# Nanobody swaps against a Bacteroides TonB C-terminal domain-containing protein

The nanobody covers a lysine-rich surface of helices, loops and a short strand on its target, a TonB C-terminal domain-containing protein from Bacteroides. All structures and binding outcomes here are computed predictions, not measurements.

Target sequence: MQAKLLFFILLLSFHNPVSAQEKKTNREAECCVGEYSFKEFLSKTIKYPLSAQEDNLQGQVVIDFIVDQNGNLKDFIPVKQFNKQCTEYAIKALKASPTWLPKMENGKPVASKQSVIIYFKLRGADTQIDIEPKDGDIIIWGYGSTKEKALTGEAHPSATSKKQ

Starting nanobody: QWQLVESGGGLVQAGGSLRLSCTASGFTVSTVYTGWYRQTAGNEREWVALITTDGDLIYADSVKGRFTISRDNAKNTVYLQMNSLKPEDTAVYYCTAIDISGSGSNKRYWGQGTPVTVSS

Computed backbone of the complex, before any changes:
């Protein structure tokens, strides 16, 4: 091995290490604890309001929000909802959710828009929702009231609690 | 102004127990969500347990049945009782407070952390 060859190799090695590893990174925003743990947290933290259960209300809540460059959630906008208290409970849980990893563009964190879909479903209720949940969707389970069944000897207007 | 100070971490053998404490100052623990996260080397902080303002106790599946979170409002302190410890529970444990009362973004505060090492 000649001394000129060893000197040339050392200069090339010195030339590469830090600059080559600073490559730009792109990724979408994601919850830092992974999708499973985020869904687990929401399903355990979002309550089905008792009044909504007693009124046999079920449906879909869709909330848009911003993940800022620090991974904090803000600017919660319900873009689909069926019950004010269900929406409020969903937003409370989102505010307490695990920290997110922000979207990365060219190695820099940037703010991004995210959306979550949450289904409120009742067992034992004779009510319908517009769209059925798919596998892996967030479902908050509750129980329908039987008080309306005890009164079903008389017809009640369905306009107060049921949707098509 | 808001401070959270953790204590009670240390070295423990697998199957053993530890009790972590988190004392708050500058705010009242019952007015915010409080809880525990943990962080292993090279990873982000992982949720462990949470107490809501309504007093609900919520656990990650990885610790449910082994860990118990509690709150003593008179001492302004949150506890994590950790039983049946496993080497996988080795982490730095952080107390957190989450103020959800404001509009806009959540506000989250952290203690400095207390290390827990579970040896086999």
């Amino acid at each position: 091995m000649q001394a000129k060859l060893l000197f040339f190799i050392l200069l090339l090695s010195f030339h590469n290490p830090v600059s080559a590893q600073e490559k730009k990174t792109n990724r979408e925003a994601e919850c830092c604890v992974g999708e499973y743990s985020f869904k687990e947290f929401l399903s355990k933290t979002i309550k089905y309001p008792l009044s909504a259960q007693e009124d046999n209300l079920q449906g879909q809540v869709v909330i848009d929000f911003i993940v800022d460059q620090n991974g904090n959630l803000k600017d919660f906008i319900p873009v689909k909802q069926f019950n004010k208290q269900c929406t409020e409970y969903a937003i409370k849980a989102l505010k307490a959710s695990p920290t997110w990893l922000p979207k990365m563009e060219n190695g820099k964190p940037v703010a991004s828009k995210q959306s979550v879909i949450i289904y409120f479903k009742l067992r034992g209720a004779d009510t319908q929702i517009d769209i059925e949940p798919k596998d892996g969707d967030i479902i908050i389970w509750g129980y329908g009231s039987t008080k309306e069944k005890a009164l079903t000897g008389e017809a009640h207007p369905s306009a107060t609690s049921k949707k098509q | 102004q808001w401070q959270l100070v953790e204590s009670g971490g240390g070295l423990v053998q697998a199957g053993g127990s530890l009790r972590l404490s988190c004392t708050a100052s500058g705010f009242t623990v019952s007015t915010v969500y409080t809880g525990w996260y943990r962080q292993t080397a090279g990873n982000e902080r992982e949720w462990v347990a949470l107490i809501t303002t309504d007093g609900d106790l919520i656990y990650a599946d990885s610790v449910k049945g082994r860990f118990t979170i509690s709150r003593d409002n008179a001492k302004n302190t949150v506890y994590l009782q950790m039983n049946s410890l496993k080497p996988e529970d080795t982490a730095v444990y952080y107390c957190t407070a989450i103020d959800i009362s404001g509009s806009g973004s959540n506000k989250r505060y952290w203690g400095q952390g207390t290390p827990v090492t579970v040896s086999s």

Numbering is sequential along each chain, with no antibody scheme. Initially, the binder's CDR2 and nearby framework meet target E40, F41, K44, T45 and K47, while CDR3 lies along target L73, K74 and the stretch from K92 to S97. Each candidate is built on the baseline, the best design so far.

## Y33I + G104W + S105W

Flag on Y33I + G104W + S105W: a large predicted affinity loss. In the baseline, CDR1's Y33 rests on target A96, CDR3's G104 grazes target K74 to F76, and its neighbour S105 touches target K74. The candidate has no reliable placement. Two tryptophans may be too bulky here, but no swap is isolated, and all are dropped.

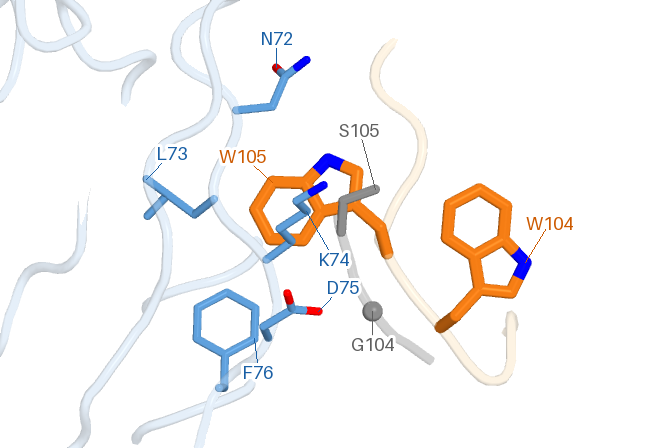
G104W and S105W overlaid on the baseline pose, with old side chains gray, new ones orange and target N72 to F76 blue. Each close-up shows one of several predicted models, with close polar atoms joined by dashes; the text goes by what most predictions agree on, which may be fewer bonds.

## R108D

Relative to the baseline, R108D makes the predicted interaction much weaker. CDR3's R108 hydrogen-bonds to the backbone of target A96 and S97. Aspartate cannot donate those bonds, which may explain why no convincing complex forms in this background. The baseline stands.

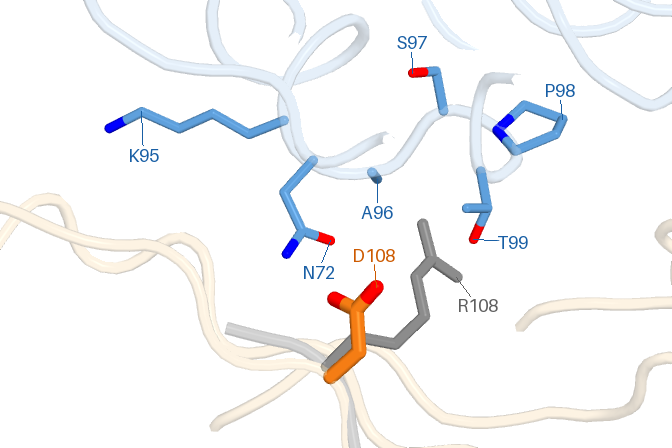
R108D overlaid on the baseline pose beside target K95 to T99.

## I98L

The I98L swap hurts predicted binding. CDR3's I98 sits against target A96, whereas the leucine candidate's placement is uncertain. Leucine is similarly hydrophobic but branches farther from the backbone, so shape probably matters. The swap is dropped.

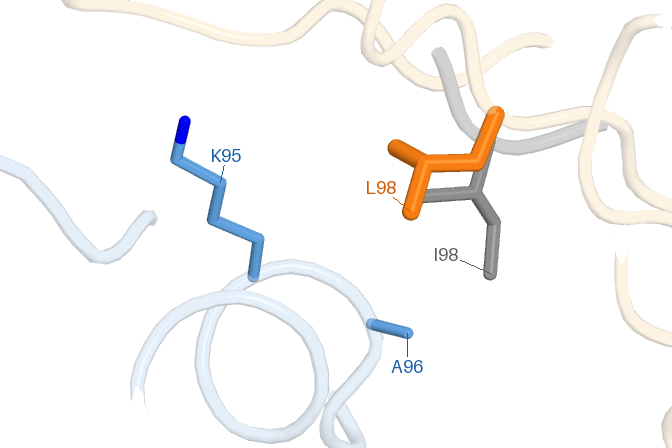
I98L overlaid on the baseline pose beside target K95 and A96.

## I98V + I100V

Flag on I98V + I100V: a predicted affinity gain. In CDR3, V98 retains the contact with target A96. V100 still touches target K92 and K95, adding A96 but losing a backbone hydrogen bond to K95. Framework W47 and D61 each lose a contact with target E40.

Valine keeps isoleucine's branching near the backbone with one carbon fewer, perhaps fitting the helix more snugly. Neither swap can be credited alone, and both enter the baseline.

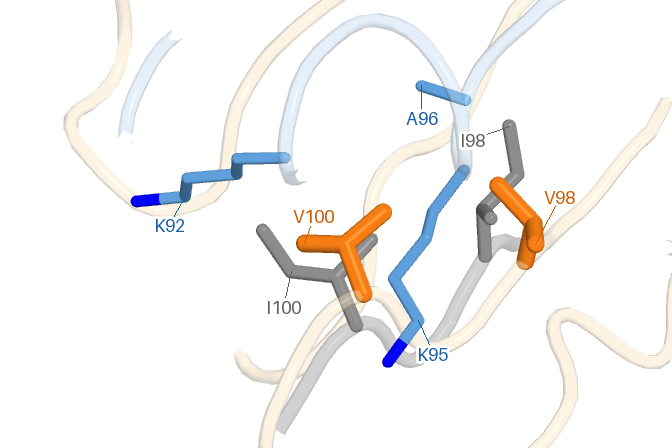
I98V and I100V beside target K92, K95 and A96.

## V100N

Compared with the baseline, V100N makes the modelled interaction much weaker. Binder V100 lies against target K92, K95 and A96; with asparagine, no dependable pose emerges. A polar amide probably suits alanine and the lysines' hydrocarbon stems poorly. Valine stays.

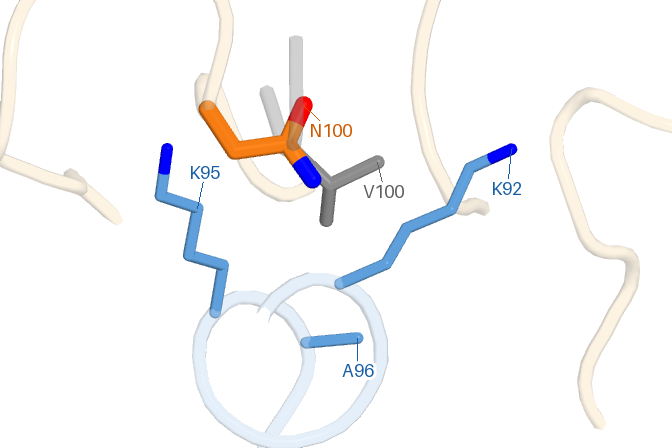
V100N beside target K92, K95 and A96.

## N106K

The N106K swap badly hurts predicted binding. CDR3's N106 pairs backbone to backbone with target L73, and its side chain hydrogen-bonds to the backbone of target L73 and K95. Lysine likely cannot reproduce that compact geometry, and the candidate cannot be placed reliably. Asparagine stays.

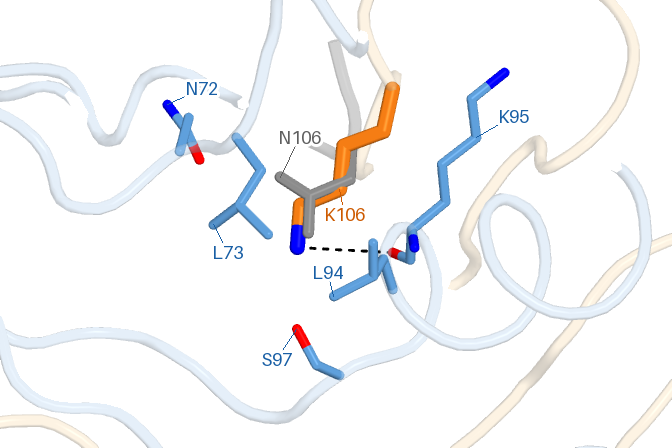
N106K among target N72, L73, L94, K95 and S97.

## G104D

Flag on G104D: a computed affinity gain. This CDR3 position trades a backbone hydrogen bond to target K95 for backbone pairing with target D75. Framework D61 also regains its backbone bond to target E40. These bonds may outweigh the repulsion between the new aspartate and target D75. G104D joins the baseline.

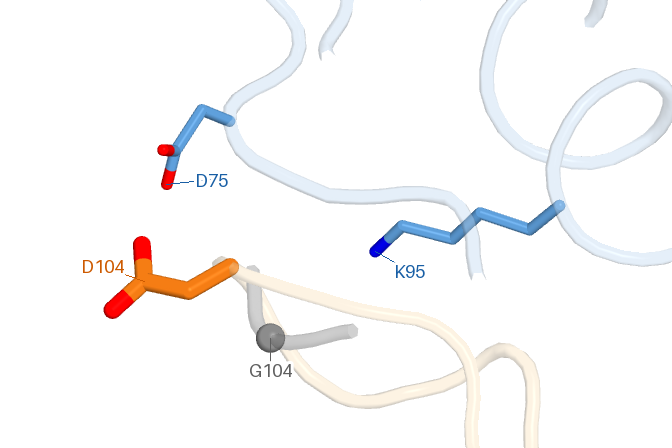
G104D beside target D75 and K95.

## R108D on the I98V + I100V + G104D background

Against this baseline, R108D makes the predicted interaction much weaker. Binder R108 still bonds to the backbone of target A96 and S97, and replacing it again leaves no trustworthy pose. The accumulated CDR3 swaps apparently do not compensate, and the baseline stands.

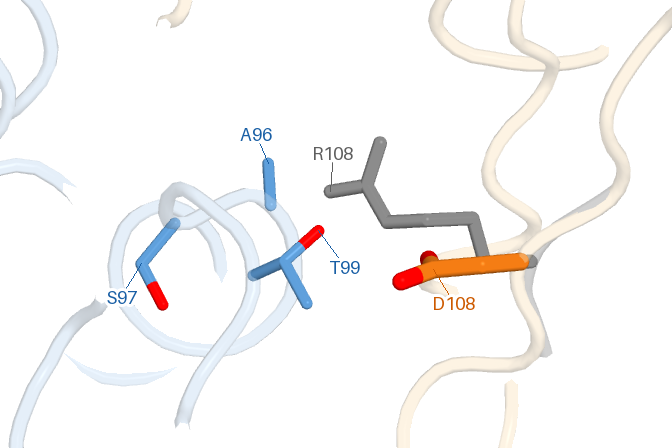
R108D overlaid on the baseline pose beside target A96, S97 and T99.

## D54E + Y59E + R108D

The D54E + Y59E + R108D combination helps predicted binding. In CDR2, position 54 moves its salt bridge from target K47 to K92. Binder E59 keeps the backbone bond to target K44 and adds a salt bridge to target K162. Position 108 leaves target A96 and S97 to hydrogen-bond with both backbone and side chain of T99.

Binder Y37, W47 and D104 gain contacts with target V33, S37 and K74, respectively. Meanwhile, binder D104 loses its pairing with target D75, and binder S105 leaves target K74.

Since R108D alone is harmful on the same baseline, one or both CDR2 swaps make the difference, perhaps by supporting an arrangement where aspartate has a partner. All three carry forward.

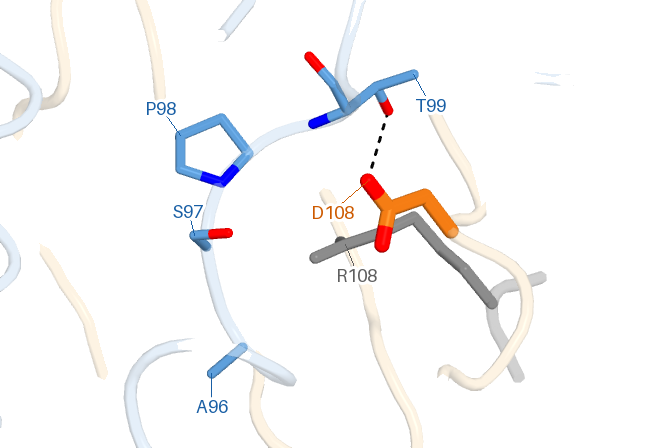
R108D beside target A96 to T99.

## G102N + S105R + D108K

Flag on G102N + S105R + D108K: a large predicted affinity loss. In CDR3, position 102 loses its backbone bond to target K95, position 105 exchanges pairing with target L73 for contact with K74, and position 108 moves from target T99 to the backbone of S97.

The binder shifts, gaining contacts with target K47 and K95 but losing framework contacts with target V33, G34 and S37. Added positive charge may suit this lysine-rich surface poorly, though the swaps' effects cannot be separated. None is kept.

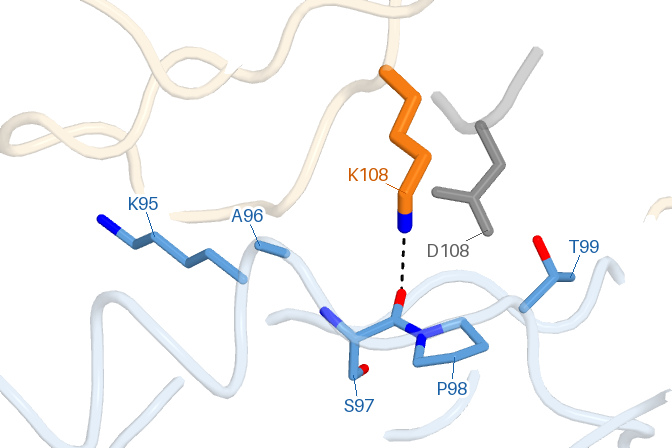
D108K beside target K95 to T99.

## D108N

Relative to the baseline, D108N leaves the predicted interaction about as strong. Asparagine gives up the hydrogen bonds to target T99 and only skims that loop, while binder D104 loses contact with target K74. New contacts from binder R45 to target V33 and binder N106 to target L73 may compensate. Aspartate stays.

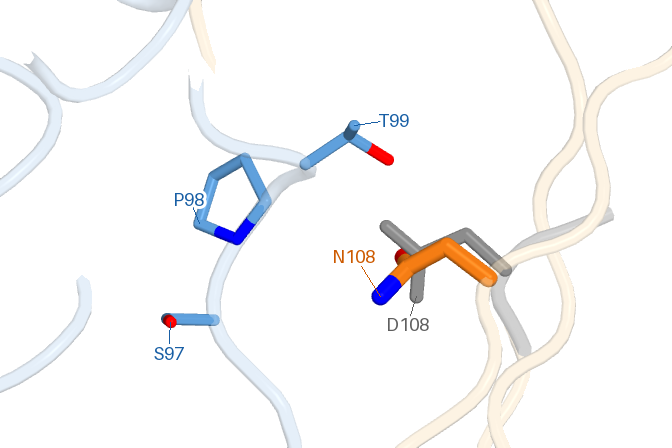
D108N beside target S97, P98 and T99.

## Y33R + V100R

The Y33R + V100R pair severely hurts modelled binding. Binder Y33 and V100 both cover target K92 and A96, and the candidate finds no clear pose. Long, positive side chains could crowd this helix and repel its lysines, although either swap might be responsible. Both are dropped.

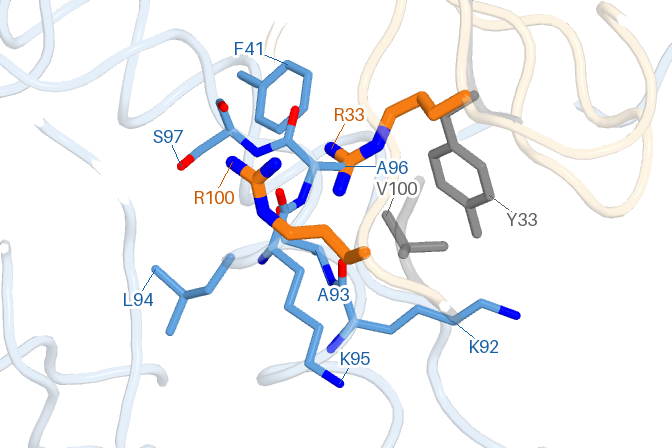
Y33R and V100R overlaid on the baseline pose near target F41 and K92 to S97.

## D56G + L57G + V100I

Flag on D56G + L57G + V100I: a large computed affinity loss. In the baseline, CDR2's D56 forms a salt bridge with target K47, its neighbour L57 brushes target K162 and Q164, and binder V100 meets target K92, K95 and A96. The candidate's placement is unresolved. The glycines remove a charge and may loosen CDR2, but isoleucine could also contribute. The baseline stands.

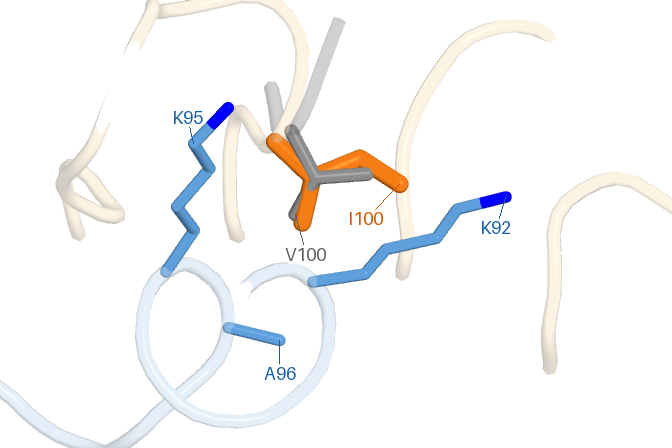
V100I overlaid on the baseline pose beside target K92, K95 and A96.

## S105Y

Compared with the baseline, S105Y makes the predicted interaction far weaker. Binder S105 nestles against target L73, backbone bonded to backbone. With tyrosine there is no credible pose, possibly because the ring obstructs that close approach. Serine stays.

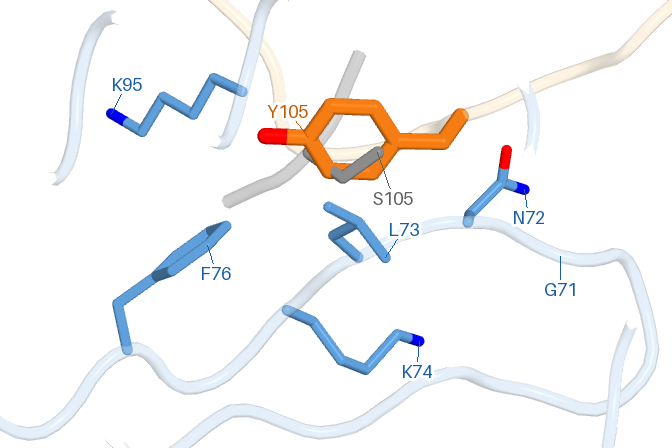
S105Y overlaid on the baseline pose near target G71 to K74, F76 and K95.

## V98L

The V98L swap greatly hurts predicted binding. Leucine still touches target A96, but the binder shifts, and framework Y37, E44 and W47 lose contacts with target V33, G34 and S37, respectively. A small mismatch in shape seems to spread across the interface. Valine stays.

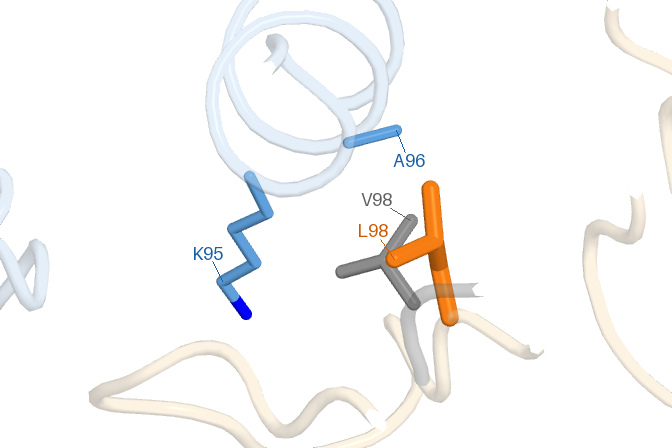
V98L beside target K95 and A96.

## D54E + Y59E + I98V + I100V + G104D + R108D

The best design overall carries these six swaps. It is predicted to bind far better than the start, with moderate confidence in the modelled interface.

Final nanobody: QWQLVESGGGLVQAGGSLRLSCTASGFTVSTVYTGWYRQTAGNEREWVALITTEGDLIEADSVKGRFTISRDNAKNTVYLQMNSLKPEDTAVYYCTAVDVSGSDSNKDYWGQGTPVTVSS

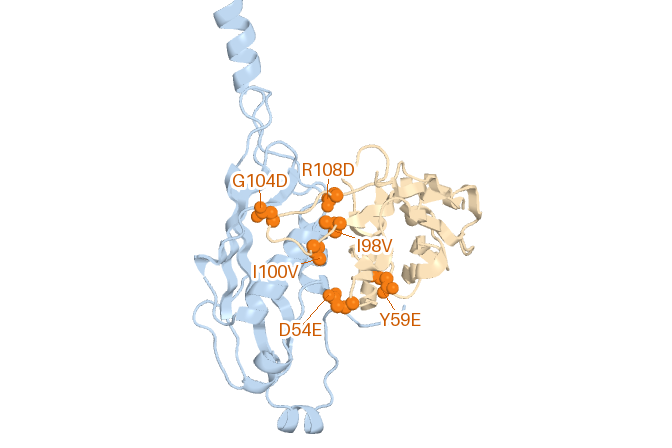
The whole final complex, with the target pale blue, the binder pale orange and side chains that differ from the start as orange spheres.

## What this target wants from a binder

The predictions favor compact hydrophobic side chains against the target helix bearing K92, K95 and A96: valines at binder 98 and 100, alongside Y33. Binder W47, L50 and I58 provide hydrophobic cover for the target helix around F41. Acidic binder residues E54, D56, E59 and D61 pair with target K92, K47, K162 and K44, respectively.

In CDR3, the favored design keeps small G102 and S105 for backbone hydrogen bonds, with aspartate at 104 and asparagine at 106. Binder 108 accepts aspartate or asparagine with the CDR2 glutamates present.

The predictions disfavor leucine at binder 98, asparagine at 100, bulk at 105, and R108D on its own. Every candidate that introduces lysine or arginine also fares much worse, suggesting that extra positive charge is best avoided on this face.